User: The target is an ANTAR domain-containing protein from Streptomyces.

Target sequence: MELERKVSQLERAVESHAAVDQAIGIVVAVGKLTPDQGWTVLRETSQHTNTKLSRIADMIVAWGCAGDLPEEIRRELDASLARAQAKSNCAEAPG

Starting minibinder sequence: SMSPEERHKETVRQQARIIVRLLRKFGESPEEIRRLAKEALKVHRPDERFIEDLIEEALRELQ

The predicted pose of the binder on its target:
Amino acid sequence: MELERKVSQLERAVESHAAVDQAIGIVVAVGKLTPDQGWTVLRETSQHTNTKLSRIADMIVAWGCAGDLPEEIRRELDASLARAQAKSNCAEAPG
Amino acid sequence: SMSPEERHKETVRQQARIIVRLLRKFGESPEEIRRLAKEALKVHRPDERFIEDLIEEALRELQ
């Protein structure tokens, strides 16, 4: 019982970290961003919606599987993507 | 039960499906999907052959 409970806790921790990594990859691909920018987008979306980072990640992964992203989350994601892309353009000449 | 390596491969396979599906939903061409998905998946694994195989599998599933 105690060992089985510890194994379950470790598995959830690994899956939570994996979901964040998956969400970064998704955001990087969709936004054509660098990994650092993808992380920033995820964090900003979490902050602006007052939603835990791991939950944002789960929602983005589920969105890719077959679901829809809640409109409020999608709006903030799009806003953060736009900010990240604009900062990239300011940091280097638009080409 | 799966080994850590096998679980990692399953995670990358699922990631490839998600990325390909979303990029198609956004209207990207298959060639752009291959390029964008390959770049995104390199974060998880450096083996390009493995990544390319997963992307082709995901594109086939969408037909």

Reply: Each effect described here rests on a predicted interface, so structures and outcomes alike are computed rather than measured.

User: Is the binder's E28K variant predicted to strengthen or weaken binding to the target?

Reply: Predicted to weaken it, so the starting design remains the running best. Glu28, in a binder loop, forms a salt bridge with target Lys32, while the variant cannot be placed reliably. Turning attraction into repulsion may be more than this starting interface can absorb.

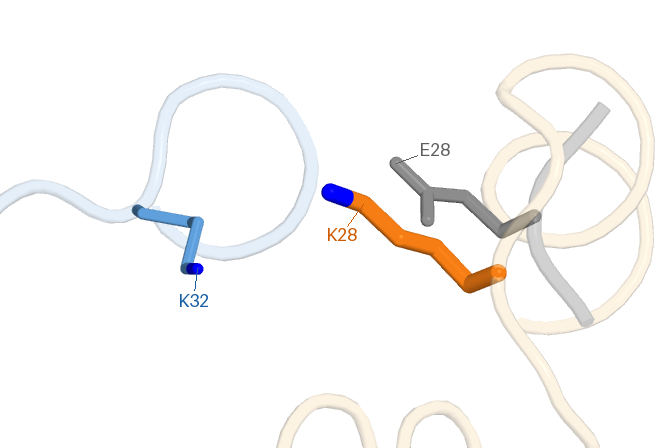
E28K beside target Lys32, with the old side chain gray, the new one orange and the target residue blue. Here and below, any dashes link polar atoms that lie close in one sampled model; only those that persist from model to model count as bonds in the text.

User: With Q15I, I18V and L22F together, is binding tightened or loosened?

Reply: Loosened, by the look of the prediction, and none is kept. In binder helix 1, Gln15 hydrogen-bonds to the backbone of target Gln22, Ile18 rests on target Ile26, Gly64 and Cys65, and Leu22 meets target Trp63 and Gly64. The variant has no dependable binding mode. An isoleucine side chain cannot make that hydrogen bond, but no single substitution can be blamed.

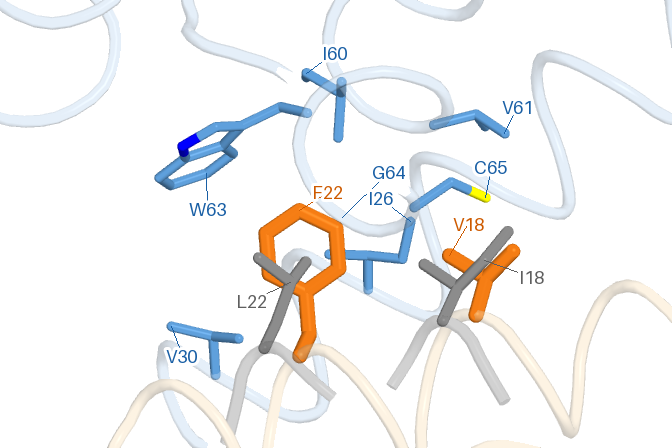
L22F and I18V with target Ile26, Trp63, Gly64 and Cys65.

User: If the binder carried I18V alone, would its binding get stronger?

Reply: No, predicted binding would stay about the same, so Ile18 stays. The shorter valine keeps target Ile26 and Gly64 but misses Cys65, and binder Gln15 loses its hydrogen bond. New contacts may compensate: binder Ala40, Val43 and His44 reach target Val28, Asp21 and Gln22, respectively.

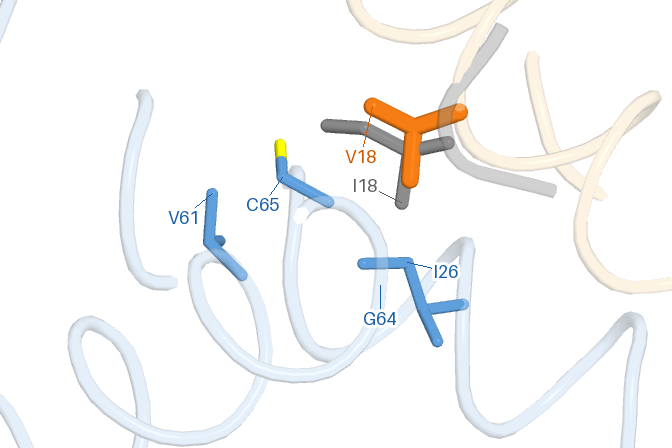
I18V with target Ile26, Val61, Gly64 and Cys65.

User: Is F26R predicted to strengthen or weaken binding?

Reply: Predicted to strengthen it, and this design becomes the running best. Phe26 in binder helix 1 lies against target Val30, Trp63 and Arg74. Arginine retains only Val30, while binder His44 picks up target Gln22. A flexible side chain with a polar tip may suit this spot better than a ring, though the contacts do not clearly explain the gain.

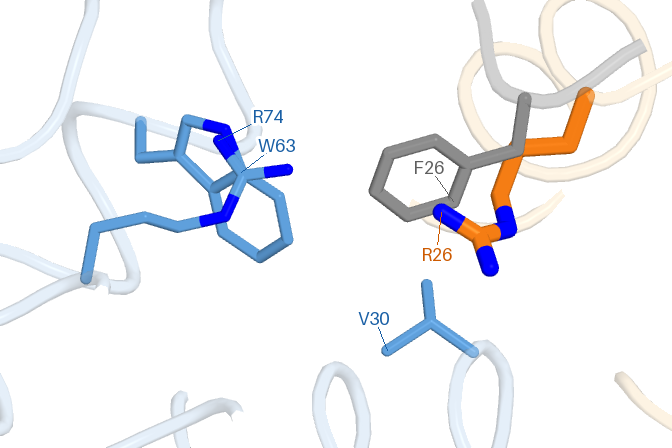
F26R with target Val30, Trp63 and Arg74.

User: With T11D, is binding tightened or loosened?

Reply: Seemingly neither, as modelled, and Thr11 stays. This helix 1 threonine only grazes target Gln22, and aspartate finds no lasting partner, so there is probably little to lose.

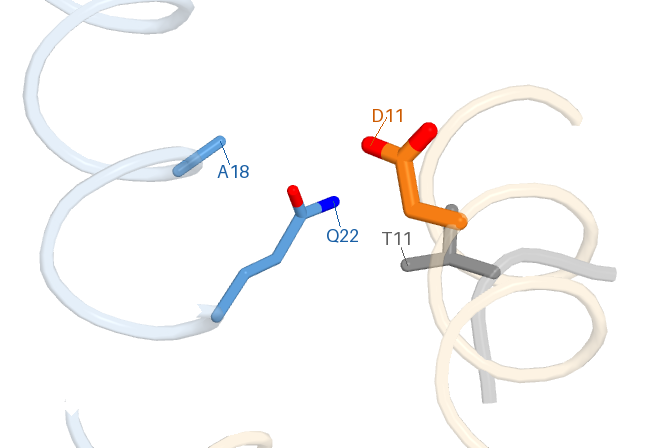
T11D with target Ala18 and Gln22.

User: If the binder carried Q15N, E28K and E39K, would its binding get stronger?

Reply: Yes, it is expected to, and all three enter the running best. Binder Gln15 now only leans on target Gln22, whereas the shorter Asn15 also hydrogen-bonds to its backbone. Binder Thr11 settles against the same glutamine and bonds to it through its own backbone. In helix 2, Glu39 has no steady partner, while Lys39 brushes target Lys32 and Leu33.

Binder Lys28 trades the salt bridge for a like charge near target Lys32. Since E28K alone is unfavorable in the starting design, the other substitutions plausibly outweigh it, but neither is isolated.

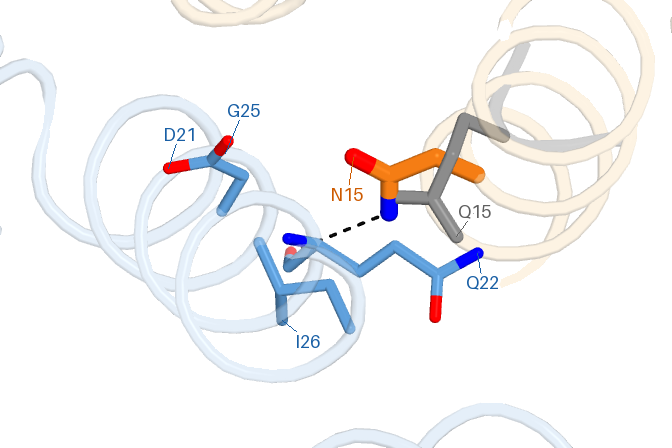
Q15N with target Asp21, Gln22, Gly25 and Ile26.

User: Is R26W predicted to strengthen or weaken binding?

Reply: Predicted to weaken it greatly, so Arg26 stays. The arginine rests on target Val30, while the tryptophan design has no trustworthy placement. Arginine now outperforms both phenylalanine and tryptophan, suggesting that rigid aromatic bulk fits poorly here.

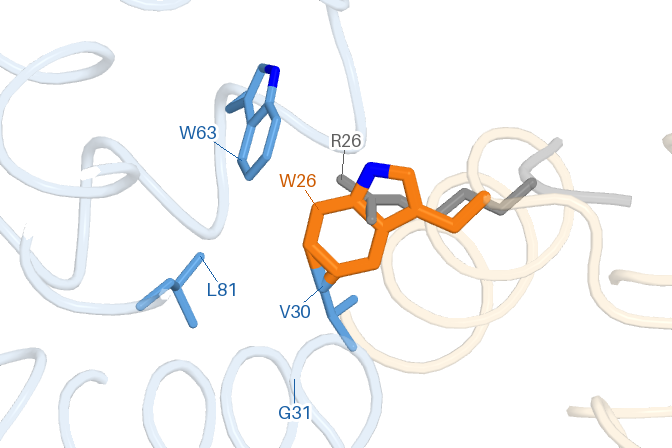
R26W with target Val30, Gly31, Trp63 and Leu81.

User: With L23M, is binding tightened or loosened?

Reply: Much loosened, going by the prediction, and Leu23 is retained. This helix 1 leucine sits against target Ala29, and with methionine the complex becomes uncertain. Both are hydrophobic, so leucine's branched shape may matter, either against the target or within the binder's own fold.

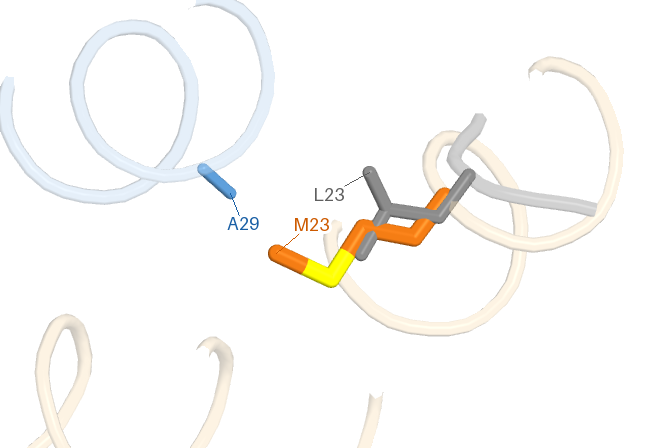
L23M with target Ala29.

User: If L23M came with L36Q and A40I, would binding get stronger?

Reply: No, predicted binding would weaken sharply instead, and all are dropped. In binder helix 2, Leu36 lies along target Lys32, and Ala40 fits against target Gly25, Val28 and Ala29. No reliable complex emerges for the variant. Glutamine may give up nonpolar contact and isoleucine may crowd the target, but L23M is already very damaging alone, so their effects remain unknown.

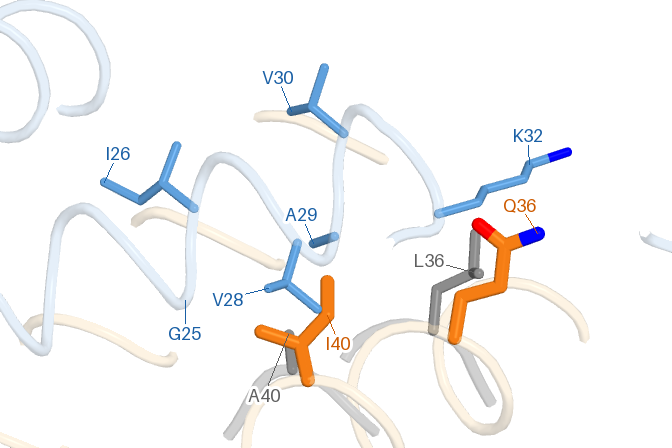
A40I and L36Q laid onto the earlier design's pose, with target Gly25, Val28, Ala29 and Lys32.

User: Is L22Y predicted to strengthen or weaken binding?

Reply: Predicted to weaken it severely, so Leu22 stays. The leucine nestles against target Trp63 and Gly64, and the tyrosine design lacks a convincing bound arrangement. Glycine lets a partner approach the target's backbone closely, which may leave no room for a ring. The earlier design containing L22F fits that reading without proving it.

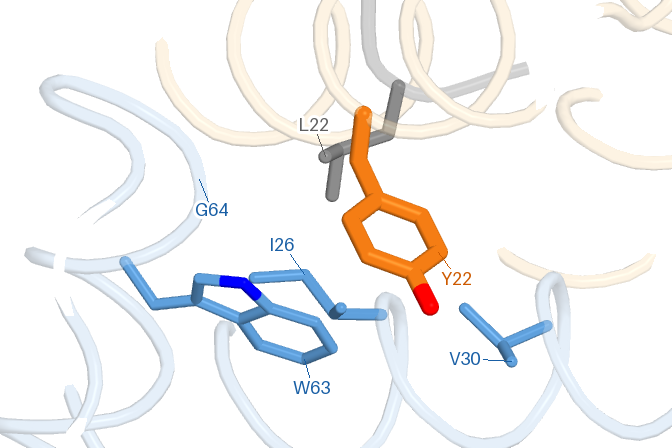
L22Y with target Ile26, Val30, Trp63 and Gly64.

User: With V43L, is binding tightened or loosened?

Reply: Loosened, as computed, and the running best is unchanged. Val43 in binder helix 2 touches target Asp21, Ile24 and Pro35. Leucine keeps only Pro35, and binder His44 loses target Gln22. The longer side chain seems to hold this part of the helix away from the target.

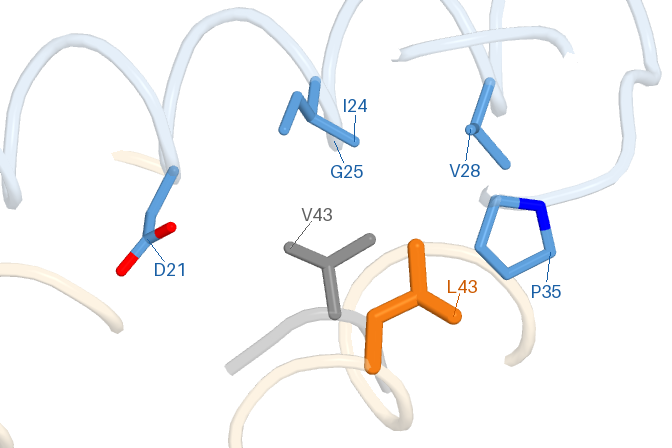
V43L with target Asp21, Ile24 and Pro35.

User: If the binder carried A40K, would its binding get stronger?

Reply: No, it is predicted to become far weaker, so the substitution is discarded. Binder Ala40 faces target Gly25, Val28 and Ala29 with just a methyl group. The variant cannot be positioned with confidence, probably because a long, charged side chain has no room on that close, nonpolar surface.

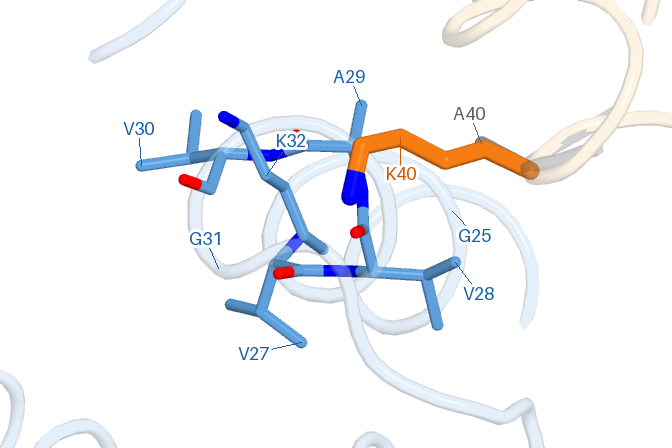
A40K laid onto the earlier design's pose, with target Gly25, Val28, Ala29 and Lys32.

User: Is E32M predicted to strengthen or weaken binding?

Reply: Predicted to weaken it greatly, and Glu32 stays. This helix 2 glutamate only skims target Lys32, yet the methionine design has no dependable placement. Losing a negative charge near that lysine may contribute, but so light a contact does not explain so large an effect.

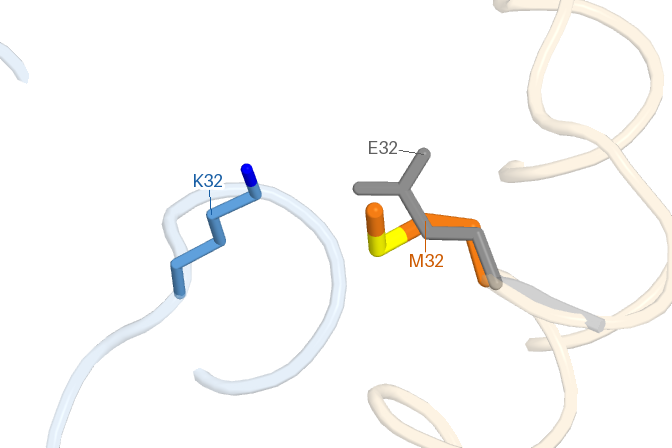
E32M with target Lys32.

User: With A40G, is binding tightened or loosened?

Reply: Tightened, by the look of the prediction, making this the running best. Glycine touches target Gly25, Val28 and Ala29 more lightly than alanine does, but other residues gain. Binder Leu23 reaches target Val30, binder Lys39 meets target Val28, and binder Val43 picks up target Gly25, which binder Ile19 loses. Although glycine usually costs helix stability, removing the methyl group may let the surrounding surfaces fit more closely.

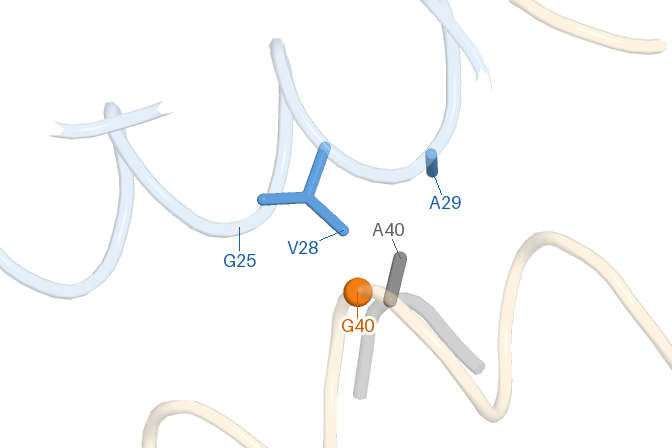
A40G with target Gly25, Val28 and Ala29.

User: If the binder carried M2P, would its binding get stronger?

Reply: No, modelled binding would stay about the same, and Met2 stays. Position 2 lies in the binder's N-terminal loop, where neither residue keeps contact with the target.

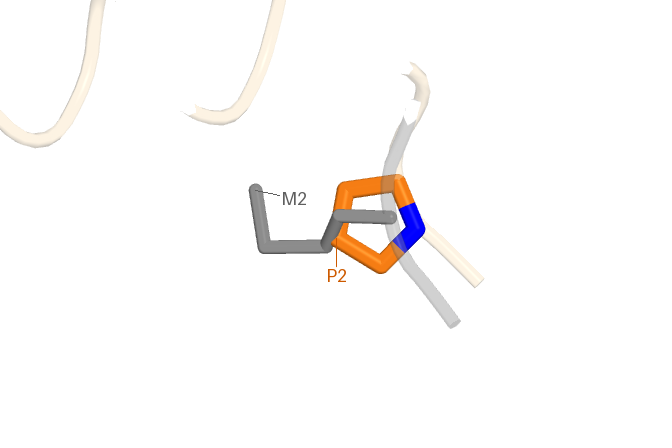
M2P, with no target residue close enough to draw.

User: Is I18V, made on the current running best, predicted to strengthen or weaken binding?

Reply: Predicted to weaken it, so Ile18 is kept. Valine again holds target Ile26 and Gly64 and loses Cys65. This time binder Gln14 also loses a hydrogen bond to target Gln22, and binder Leu22 and Val43 part from target Val30 and Gly25, respectively. New contacts from binder Ile19 to target Gly25 and binder Lys39 to target Leu33 apparently fail to compensate. A substitution that is neutral in one design can be costly in another.

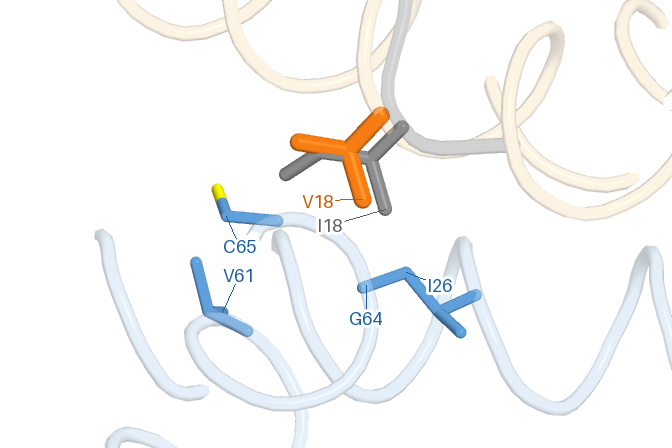
I18V with target Ile26, Val61, Gly64 and Cys65.

User: With P46A, is binding tightened or loosened?

Reply: Seemingly neither, according to the prediction, and Pro46 stays. Neither residue engages the target from this binder loop, and proline's rigidity appears dispensable there.

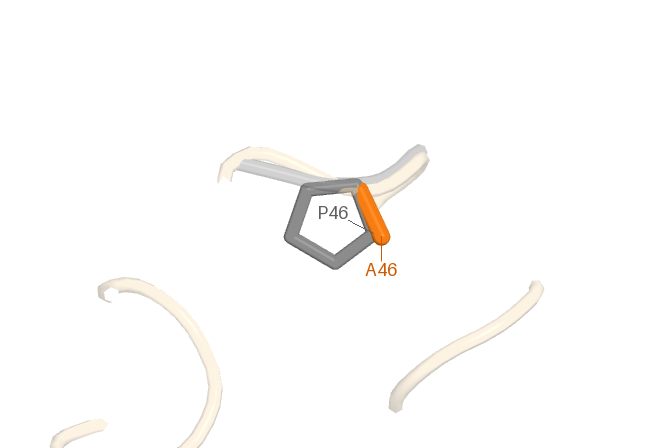
P46A, with no target residue near enough to show.

User: If the binder carried P4E, would its binding get stronger?

Reply: No, expected binding would stay about the same, so Pro4 remains. Early in helix 1, neither proline nor glutamate has a steady target partner, so the added charge probably has little to act on.

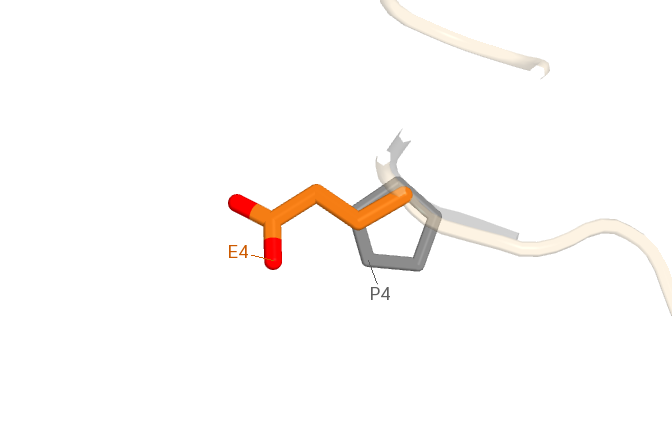
P4E, with no target residue within drawing range.

User: Which design is best overall?

Reply: The one carrying Q15N, F26R, E28K, E39K and A40G. It is predicted to bind far better than the start, and its interface is modelled with confidence.

Final sequence: SMSPEERHKETVRQNARIIVRLLRKRGKSPEEIRRLAKKGLKVHRPDERFIEDLIEEALRELQ

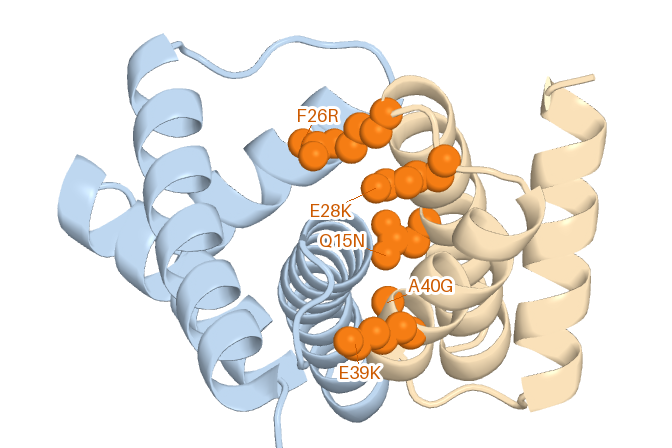
The final complex, with the target pale blue, the binder pale orange and side chains that differ from the start as orange spheres.

User: What does this target want from a binder?

Reply: The predictions favor closely fitted aliphatic side chains on helix 1. Binder Ile18, Ile19, Leu22 and Leu23 cover the patch formed by target Ile26, Ala29, Val30, Trp63, Gly64 and Cys65, with flexible Arg26 of the binder alongside. Target Gln22 calls for polar partners, supplied by the binder's Gln14, Asn15 and Thr11 backbone.

On helix 2, they favor minimal bulk at position 40, with glycine the best of those tried. Compact Val43 fits against target Asp21, Ile24, Gly25 and Pro35, and binder His44 meets target Asp21 and Gln22. Binder Lys39 rests on target Val28 and hydrogen-bonds to the backbone of target Leu33. Target Lys32 receives nonpolar contact from binder Leu36 and, in the final design, a salt bridge from binder Glu32. The binder's nearby Lys28 is tolerated, with no evidence that it helps.

In the binder, the predictions argue against aromatic rings at 22 and 26, larger side chains at 40 and 43, methionine at 23 or 32, and shortening Ile18.